# Mutations at the interface of a nanobody and a minor capsid protein

The target was a minor capsid protein from Chengkuizengella, possibly a single domain of it, and the binder was a 112-residue nanobody. All structures and binding effects described here are computational predictions, not measurements.

Target sequence: MFSIESLAEYLENEVIYNYFVNDFPINSPDQTAYLRFDGGYASSEWTSLKRPSFQVIIRGGKNEGKETEQKANEIFQFFHQRKEFEIEGYRIVICLADQSVPFFIGKDENDRPLYSVNFSLTMI

Starting nanobody: EVQLVESGGGLVQAGGSLRLSCVASGITISRKILAWYRQPPGNERDWVATIQRRGTNYADSVKGRFTVSRDNAKNTLYLQMNSLEPEDTATYYCWDNRRNIWGQGTLVTVSS

The predicted pose of the binder on its target:
């Protein structure tokens, strides 16, 4: 299985932001996103397809609601329906968002806006 | 066991330069998300710089003066600090994002 850091790197090539994995680091920049694996569906006995899933949480600065939504949409558009790409030699047949638009989670303790996008991968 | 060990700190005059090193063992640093933090005396740790597989990013206070880099052959992360100011005085730590592992730190003191 490839590392979540390799997905972050793949996204970084096309969508500029501050990326981390698994959580927001302490005292990190306001404009930061993280990626994490959040499970997936078991392989079917009938196919060799694996369906891991991952989440991207996107944070912006205080009073940056529109900018944060725009960044979340960029990340959504990069991954949603993306076909036939490769991460660490693993073939990804398709990546699909689990939602139609990024989900606004609310604001954190410092009034920074947060968005979530969940993706499912289908891979061989 | 994964370990990160910083070195290269010391006393330097304002306007001077230092290069910090963070030697990793138990992991390869290639392609890892790594960062430098600093802890000024009596304060919490502040983010300084991040190196991703292809990109780097910097706190506004150090942008243009500090450069983060890695040498995969030596399994070492570097922080080149130029045009040092007294406000840069701190203990500097390297950090592995995925494993949430910190080094023990190296003290940098910038005198006026």
């Amino acid at each position: 299985m490839f590392s979540i850091e390799s997905l972050a790197e793949y996204l970084e090539n096309e969508v500029i932001y501050n990326y981390f994995v698994n959580d927001f680091p302490i005292n990190s920049p306001d404009q930061t996103a993280y990626l994490r694996f959040d499970g997936g569906y078991a392989s079917s006995e009938w196919t060799s397809l694996k369906r891991p899933s991952f989440q991207v949480i996107i944070r912006g600065g205080k009073n940056e609601g529109k900018e944060t939504e725009q960044k979340a949409n960029e990340i959504f558009q990069f991954f949603h329906q993306r076909k036939e790409f490769e991460i660490e030699g693993y073939r990804i047949v398709i990546c699909l968002a689990d939602q139609s638009v990024p989900f606004f989670i609310g604001k954190d303790e410092n009034d920074r806006p947060l968005y979530s996008v969940n993706f499912s991968l289908t891979m061989i | 066991e994964v370990q990160l060990v910083e070195s290269g700190g010391g006393l330097v005059q304002a306007g001077g330069s230092l290069r910090l090193s963070c030697v990793a063992s138990g992991i390869t640093i290639s392609r890892k998300i790594l960062a430098w933090y600093r802890q000024p005396p009596g304060n919490e740790r502040d983010w300084v710089a991040t190196i991703q597989r292809r990109g780097t990013n910097y706190a506004d206070s150090v942008k243009g003066r500090f450069t983060v880099s890695r040498d995969n052959a030596k399994n070492t992360l570097y922080l080149q600090m130029n045009s040092l100011e007294p406000e840069d005085t701190a203990t500097y730590y390297c950090w592995d994002n995925r494993r949430n592992i910190w080094g023990q730190g190296t003290l940098v003191t910038v005198s006026s």

Residues are numbered sequentially along each chain, without an antibody numbering scheme.

The starting design sat across three features of the target. Its CDR loops faced an acidic helix carrying Glu5, Glu9 and Glu12. Binder Ile33, Thr50, Trp95 and Asn97 gathered around Phe20 on a target strand, while framework residues Tyr37, Arg45 and Trp47 met the target loop from Ile26 to Pro29.

All mutations were in the binder. Each design was built on and compared with the parent sequence, meaning the most favorable one up to that point.

## 1. Ile33Tyr

Predicted binding with Ile33Tyr worsened sharply, and the parent sequence was kept. In CDR1, Ile33 had rested against target Glu5 and Phe20 and formed a backbone hydrogen bond to Glu5. The variant could not be placed reliably on the target, perhaps because a tyrosine ring did not fit that space.

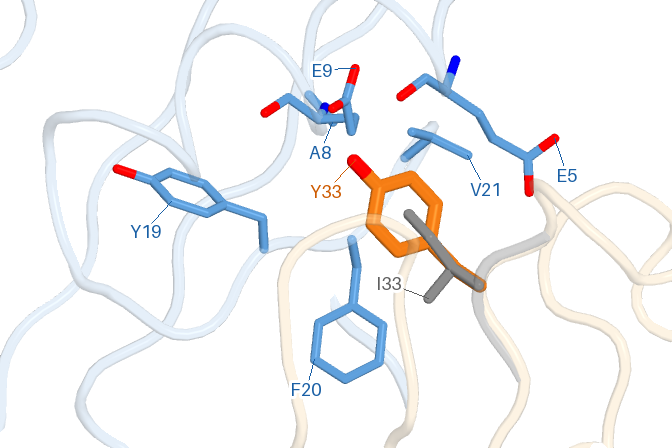
Ile33Tyr overlaid on the parent pose near target Glu5 and Phe20, with the old side chain gray, the new one orange and target residues blue. In every panel, a dashed line is a polar contact in that particular model; some don't hold up in repeat predictions, and the text doesn't count them.

## 2. Thr50Phe

Thr50Phe in CDR2 strengthened predicted binding and was carried forward. Threonine had touched only target Phe20, whereas phenylalanine also reached Pro29, plausibly burying more nonpolar surface. Binder Arg98 gained a salt bridge to target Glu5 and a backbone hydrogen bond to Asn22, although binder Gln52 lost its contacts with Glu12.

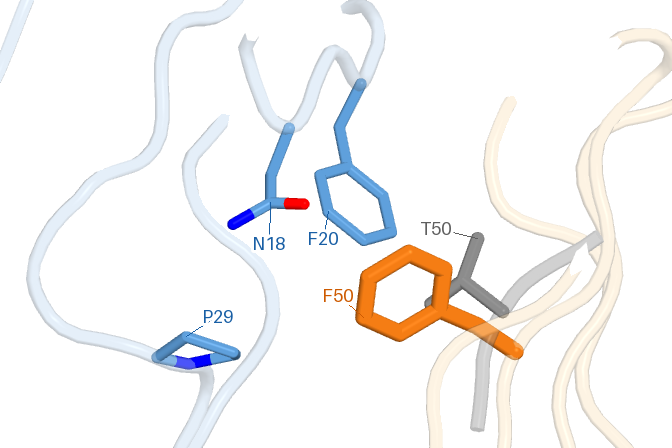
Thr50Phe beside target Asn18, Phe20 and Pro29.

## 3. Gln52Asn + Arg99Asn

Against the parent sequence, Gln52Asn + Arg99Asn ranked higher for predicted binding, and it became the new parent. In CDR2, Gln52 had hydrogen-bonded to the backbone of target Tyr19, and the shorter asparagine bonded to Glu12 instead. Position 99 in CDR3 had no persistent target contact in either form. Only position 52 changed partners, but the two contributions were not separated.

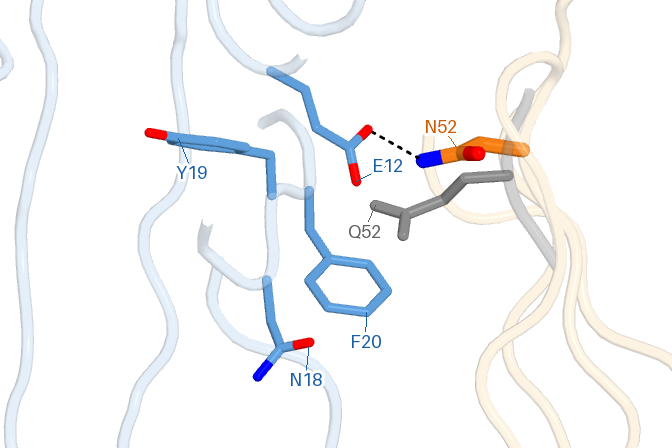
Gln52Asn with target Glu12, Asn18, Tyr19 and Phe20.

## 4. Gly55Ile

Gly55Ile came with a predicted loss in complex formation and was dropped. Gly55 in CDR2 had no lasting target contact in this parent. Isoleucine leaned on target Glu12, while binder Arg54 lost its contact there. A side chain at position 55 may have crowded the loop, outweighing a new salt bridge from binder Arg31 to target Glu9.

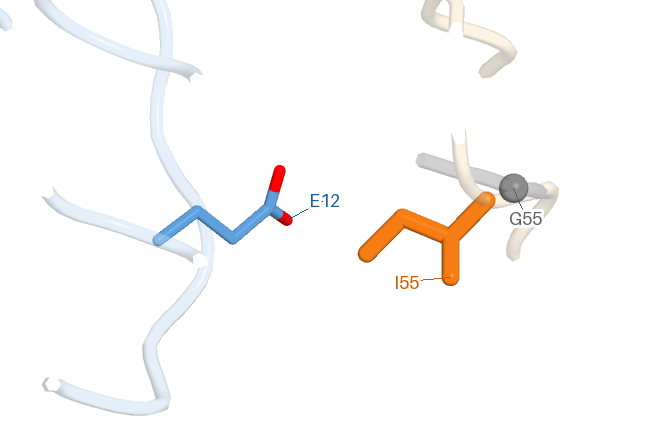
Gly55Ile next to target Glu12.

## 5. Arg31Tyr + Arg98Val

Predicted binding with Arg31Tyr + Arg98Val held about level, so the parent sequence stayed. Arg31 in CDR1 had only grazed the target, and tyrosine made no consistent contact. In CDR3, Val98 gave up the salt bridge to target Glu5 but still lay against Glu5 and Val21 and kept the backbone hydrogen bond to Asn22. The charge at position 98 therefore appeared dispensable.

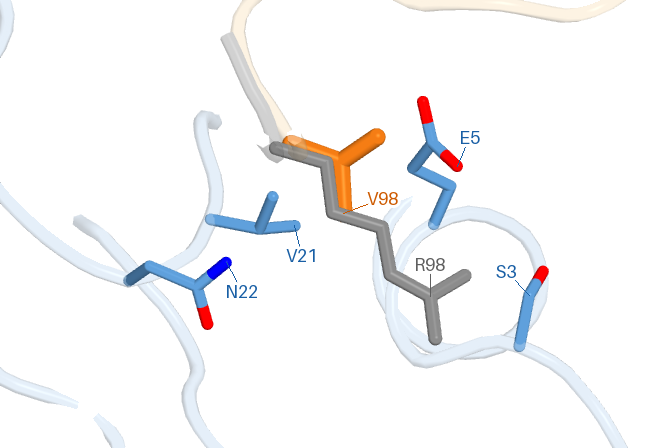
Arg98Val among target Ser3, Glu5, Val21 and Asn22.

## 6. Phe50Asn + Arg54Tyr

Phe50Asn + Arg54Tyr in CDR2 strengthened predicted binding and became the parent sequence. Asn50 surrendered phenylalanine's contacts with target Pro25, Ser28 and Pro29, but stayed against Phe20 and added a hydrogen bond to Asn18. Arg54 had touched target Glu12 and hydrogen-bonded to Asn13. Tyr54 spread across Glu9, Glu12 and Asn13, its backbone bonding to Glu12. A flat ring can cover the carbon stems of such polar residues, though neither mutation could be credited alone.

Nearby, binder Arg31 gained a salt bridge to target Glu9, binder Asn52 switched from Glu12 to the Tyr19 backbone, and binder Arg98 lost its salt bridge to Glu5.

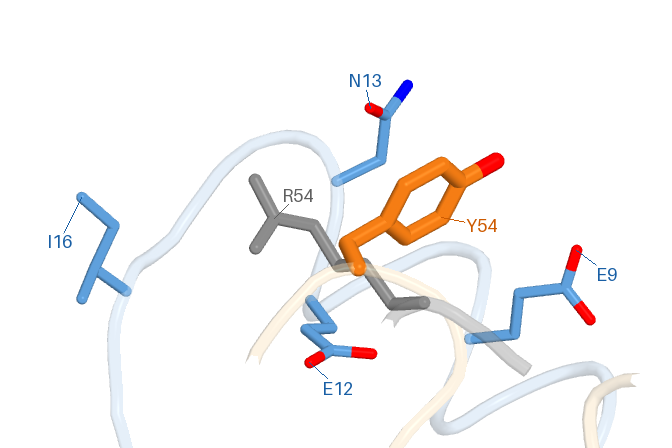
Arg54Tyr with target Glu9, Glu12, Asn13 and Ile16.

## 7. Asn52Ile + Asn97Asp

Relative to the parent sequence, Asn52Ile + Asn97Asp ranked far lower for predicted binding and was discarded. No dependable complex emerged. Asn52 and, in CDR3, Asn97 had hydrogen-bonded to the target backbone at Tyr19 and Val21, respectively. Neither replacement side chain normally donates a hydrogen bond, and aspartate also brought charge beside target Phe20. Either change could have been responsible.

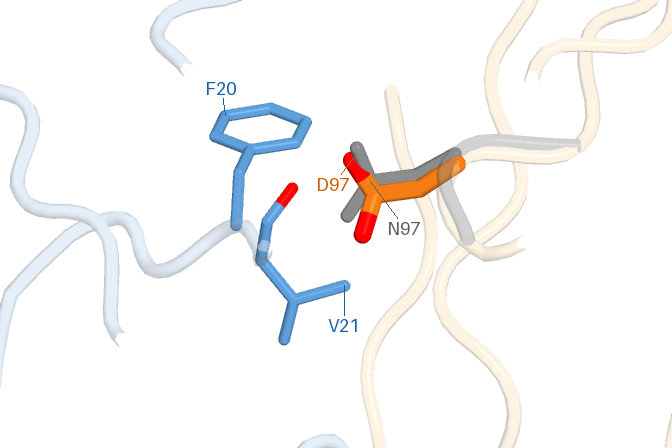
Asn97Asp overlaid on the parent pose beside target Phe20 and Val21.

## 8. Gly55Arg + Asn57Thr

For Gly55Arg + Asn57Thr, the predicted consequence was a large loss in binding, and the parent sequence remained. Arg55 touched target Ile16 and formed a salt bridge with Glu12, but the backbone hydrogen bonds from binder positions 54 and 55 to Glu12 disappeared. Thr57 only brushed target Asn18, losing the hydrogen bond Asn57 had made, and binder Asn50 lost its bond there too. One salt bridge apparently could not replace this CDR2 network.

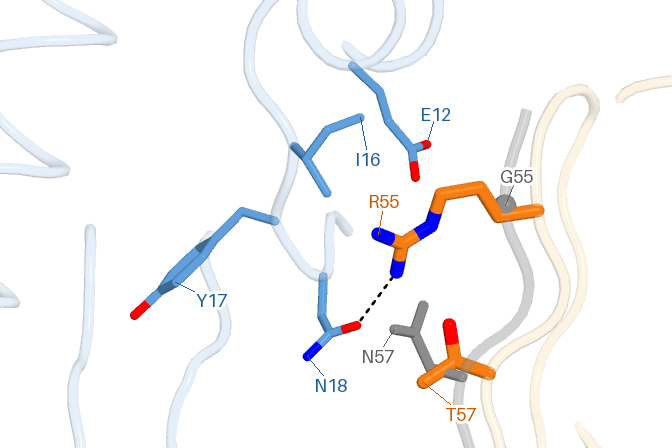
Gly55Arg + Asn57Thr with target Glu12, Ile16 and Asn18.

## 9. Arg31Asp + Tyr54Asp

Predicted binding with Arg31Asp + Tyr54Asp worsened greatly, and neither mutation was kept. Position 31 exchanged its salt bridge to target Glu9 for a negative charge near Glu88. Asp54 lost the tyrosine's cover of the helix and sat close to Glu9. Binder Lys32 also lost its salt bridge to target Glu5. Repulsion from the acidic surface was a likely cause.

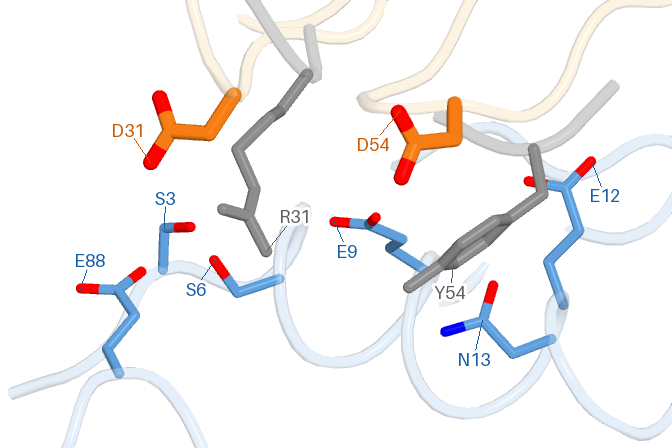
Arg31Asp + Tyr54Asp near target Glu9, Glu12, Asn13 and Glu88.

## 10. Ile33Leu

Ile33Leu weakened predicted binding severely and was set aside. Ile33 had contacted target Phe20 and held Glu5 through its backbone, but the leucine variant had no trustworthy placement. Leucine matches isoleucine in size and differs in branching. Together with the tyrosine result, this suggested a site sensitive to shape as well as bulk.

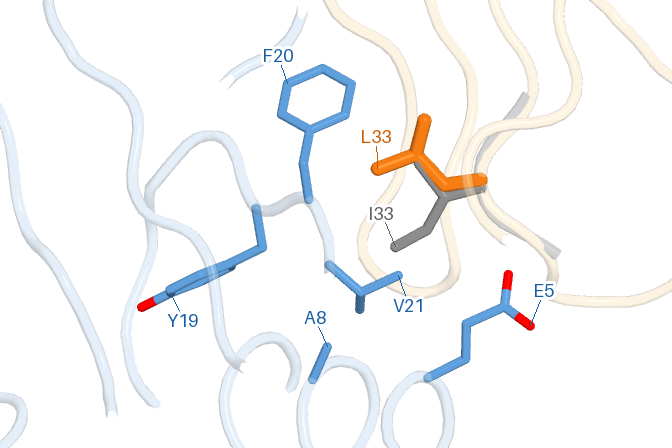
Ile33Leu overlaid on the parent pose near target Glu5, Ala8 and Phe20.

## 11. Tyr54Asp

Compared with the parent sequence, Tyr54Asp ranked lower for predicted binding and was not retained. Aspartate kept none of the tyrosine's contacts with target Glu9, Glu12 and Asn13, and binder Gly55 lost its backbone hydrogen bond to Glu12. A short, acidic side chain seemed poorly suited to covering this helix. The decline was milder than in design 9, implying that Arg31Asp had added its own penalty.

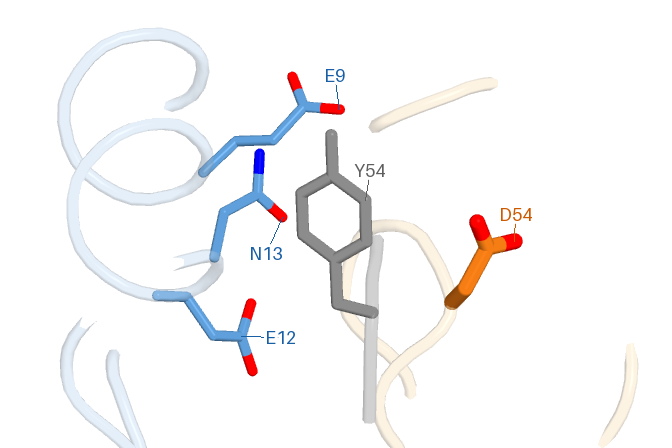
Tyr54Asp with target Glu9, Glu12 and Asn13.

## 12. Arg53Asn + Arg98Asn

Arg53Asn + Arg98Asn made little predicted difference to complex formation, and the parent sequence was unchanged. In CDR2, Asn53 stayed against target Glu9, replacing a salt bridge with a hydrogen bond. Asn98 preserved the contacts with target Glu5 and Val21 and added hydrogen bonds to Glu5 and Asn22. Neutral hydrogen-bond donors thus appeared able to stand in for these two arginines.

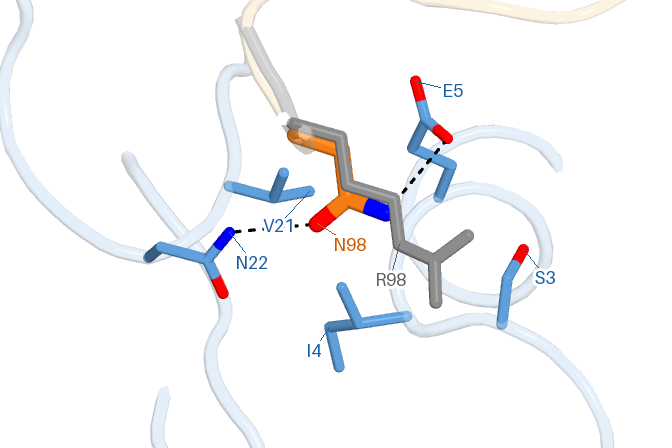
Arg98Asn among target Glu5, Val21 and Asn22.

## 13. Lys32Arg + Asn52Asp

Predicted binding with Lys32Arg + Asn52Asp worsened drastically, so the pair was dropped. The complex could not be modelled with certainty. Lys32 in CDR1 had formed a salt bridge to target Glu5, which arginine could in principle preserve. Asp52 removed the amide that had bonded to the target Tyr19 backbone and introduced negative charge near Glu12. It was the likelier cause, but was not tested alone.

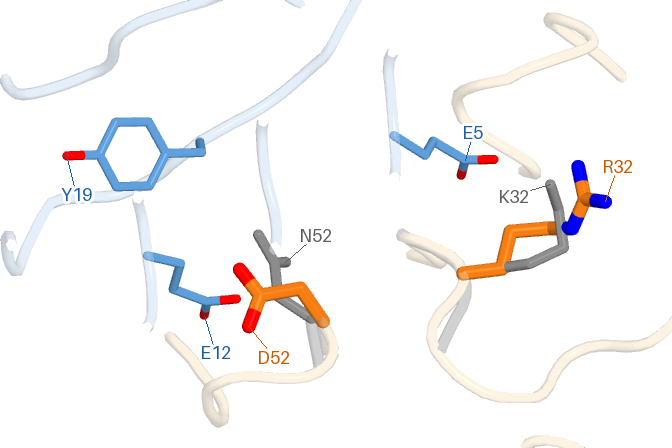
Lys32Arg + Asn52Asp overlaid on the parent pose with target Glu5, Glu12 and Tyr19.

## 14. Ile33Thr + Asn97Glu

Ile33Thr + Asn97Glu greatly weakened predicted binding and was not carried forward. Both original residues had contacted target Phe20, and the variant found no convincing position. Threonine kept isoleucine's branching but offered less nonpolar surface, while glutamate replaced the amide that bonded to target Val21 with a longer, charged group. Either could have disturbed the fit around Phe20.

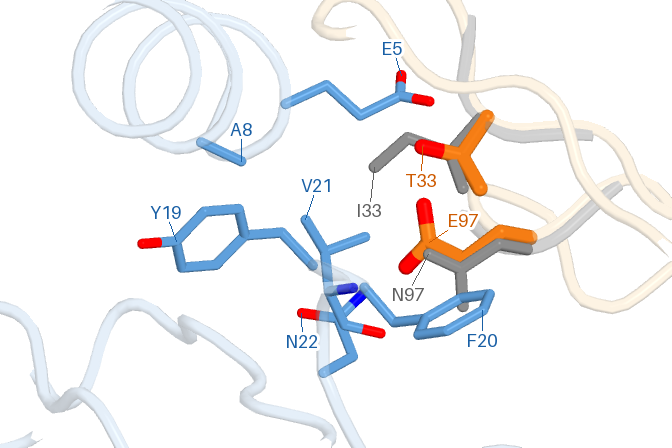
Ile33Thr + Asn97Glu overlaid on the parent pose around target Glu5, Phe20 and Val21.

## 15. Asn97Gln + Arg98Thr

Set against the parent sequence, Asn97Gln + Arg98Thr ranked far lower for predicted binding and was discarded. Its placement was unreliable. Position 98, against target Glu5 and Val21, had already accepted valine and asparagine, so suspicion fell mainly on Gln97. Its extra carbon may have carried the amide out of register with the target Val21 backbone.

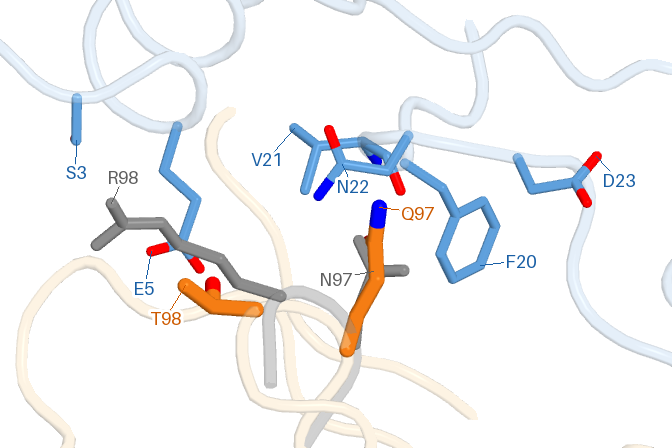
Asn97Gln + Arg98Thr overlaid on the parent pose near target Glu5, Phe20, Val21 and Asn22.

## 16. Arg31Ile + Arg98Trp

Arg31Ile + Arg98Trp brought a large predicted loss in complex formation, and the parent sequence stood. Isoleucine could not maintain the salt bridge from position 31 to target Glu9, and tryptophan may have been too bulky beside Glu5 and Val21. Without a dependable model of the complex, these explanations could not be distinguished.

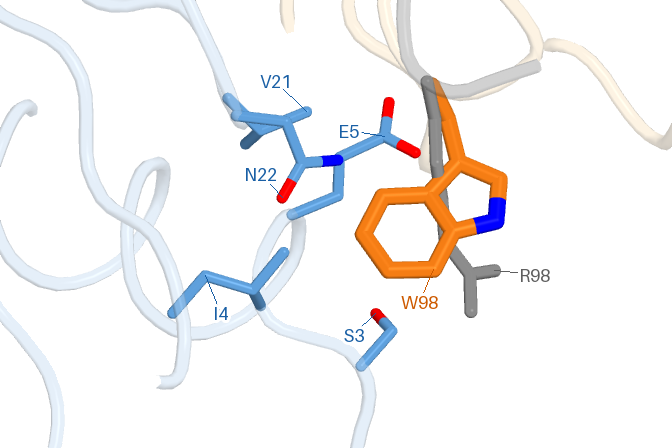
Arg98Trp with target Ser3, Glu5, Val21 and Asn22.

## 17. Arg31Tyr + Gly55Asp

Predicted binding with Arg31Tyr + Gly55Asp worsened steeply, and the design was abandoned. No credible arrangement was found. Asp55 introduced both a side chain and a negative charge where the glycine backbone had bonded to target Glu12. Arg31Tyr had been tolerated in design 5, but this parent had a salt bridge to target Glu9 to lose, so both mutations may have contributed.

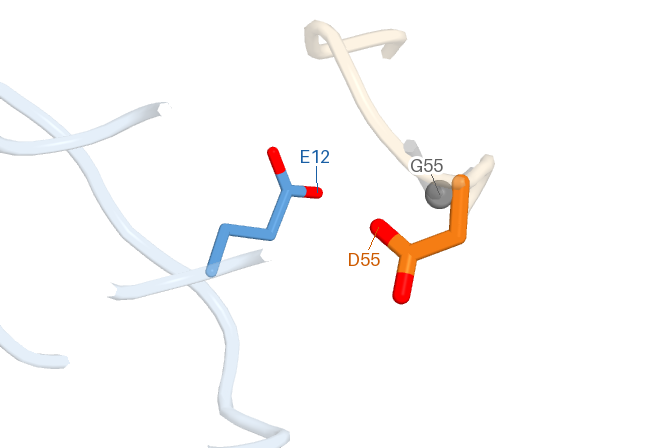
Gly55Asp overlaid on the parent pose beside target Glu12.

## 18. Lys32His + Tyr54Arg

Lys32His + Tyr54Arg weakened predicted binding by a wide margin and was not kept. Histidine, shorter than lysine and usually neutral, lost the salt bridge to target Glu5. Arg54 touched target Glu12 and bonded to its backbone, but no longer covered Glu9 or Asn13. Binder Arg31 also lost its salt bridge to Glu9. Although binder Arg98 regained one to Glu5, the hold on the helix appeared looser overall.

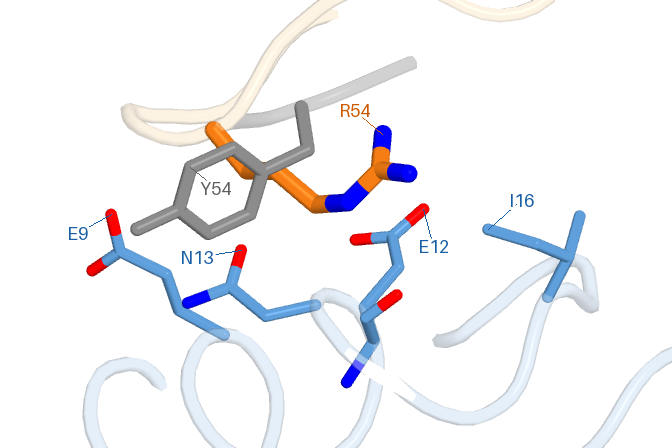
Tyr54Arg with target Glu9, Glu12, Asn13 and Ile16.

## 19. Arg53Pro + Gly55Phe

Against the parent sequence, Arg53Pro + Gly55Phe ranked far lower for predicted binding and was dropped. Its position on the target was uncertain. Proline could offer target Glu9 neither a salt bridge nor a hydrogen bond, and phenylalanine added bulk where Gly55 had bonded to Glu12. Both restrict the backbone more than the residues they replaced and may have distorted CDR2.

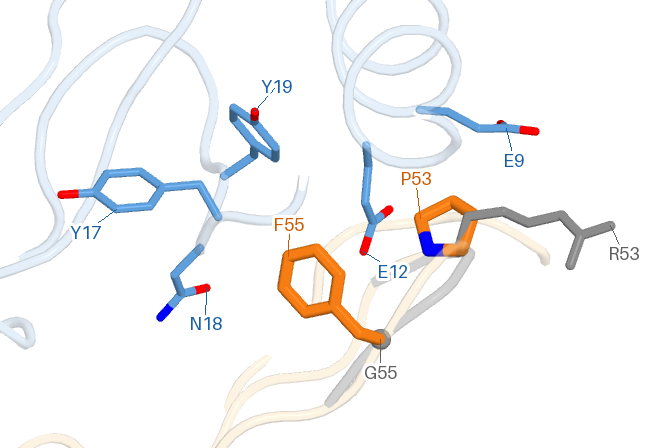
Arg53Pro + Gly55Phe overlaid on the parent pose near target Glu9, Glu12 and Tyr19.

## Final design and target preferences

The best sequence was design 6, which differed from the start by Thr50Asn + Gln52Asn + Arg54Tyr + Arg99Asn. Its predicted binding was far better than that of the starting design, and its interface was modelled with confidence.

Final nanobody: EVQLVESGGGLVQAGGSLRLSCVASGITISRKILAWYRQPPGNERDWVANINRYGTNYADSVKGRFTVSRDNAKNTLYLQMNSLEPEDTATYYCWDNRNNIWGQGTLVTVSS

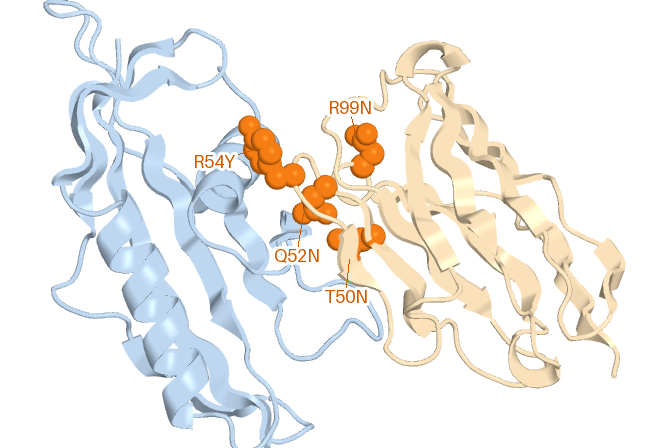
The final complex, with the target pale blue, the binder pale orange and side chains that differ from the start shown as orange spheres.

Along the target strand, the predictions favored a precise fit: binder Ile33 against Phe20, and short amides at binder positions 52 and 97 bonding to the Tyr19 and Val21 backbone. Binder Asn50 and Asn57 engaged target Asn18, although phenylalanine also served at position 50. Binder Trp95 against target Phe20 and the framework contacts with the Ile26 to Pro29 loop persisted but were never varied.

On the acidic helix, the predictions favored binder Arg31 and Lys32 opposite target Glu9 and Glu5, a broad tyrosine at position 54, and glycine at 55. Binder positions 53 and 98 were more forgiving, accepting asparagine and, at 98, valine.

The predictions argued against adding acidic residues at the interface, giving position 55 a side chain, or making even conservative changes at position 33. They also disfavored replacing Asn52 or Asn97, though that evidence came only from paired mutations.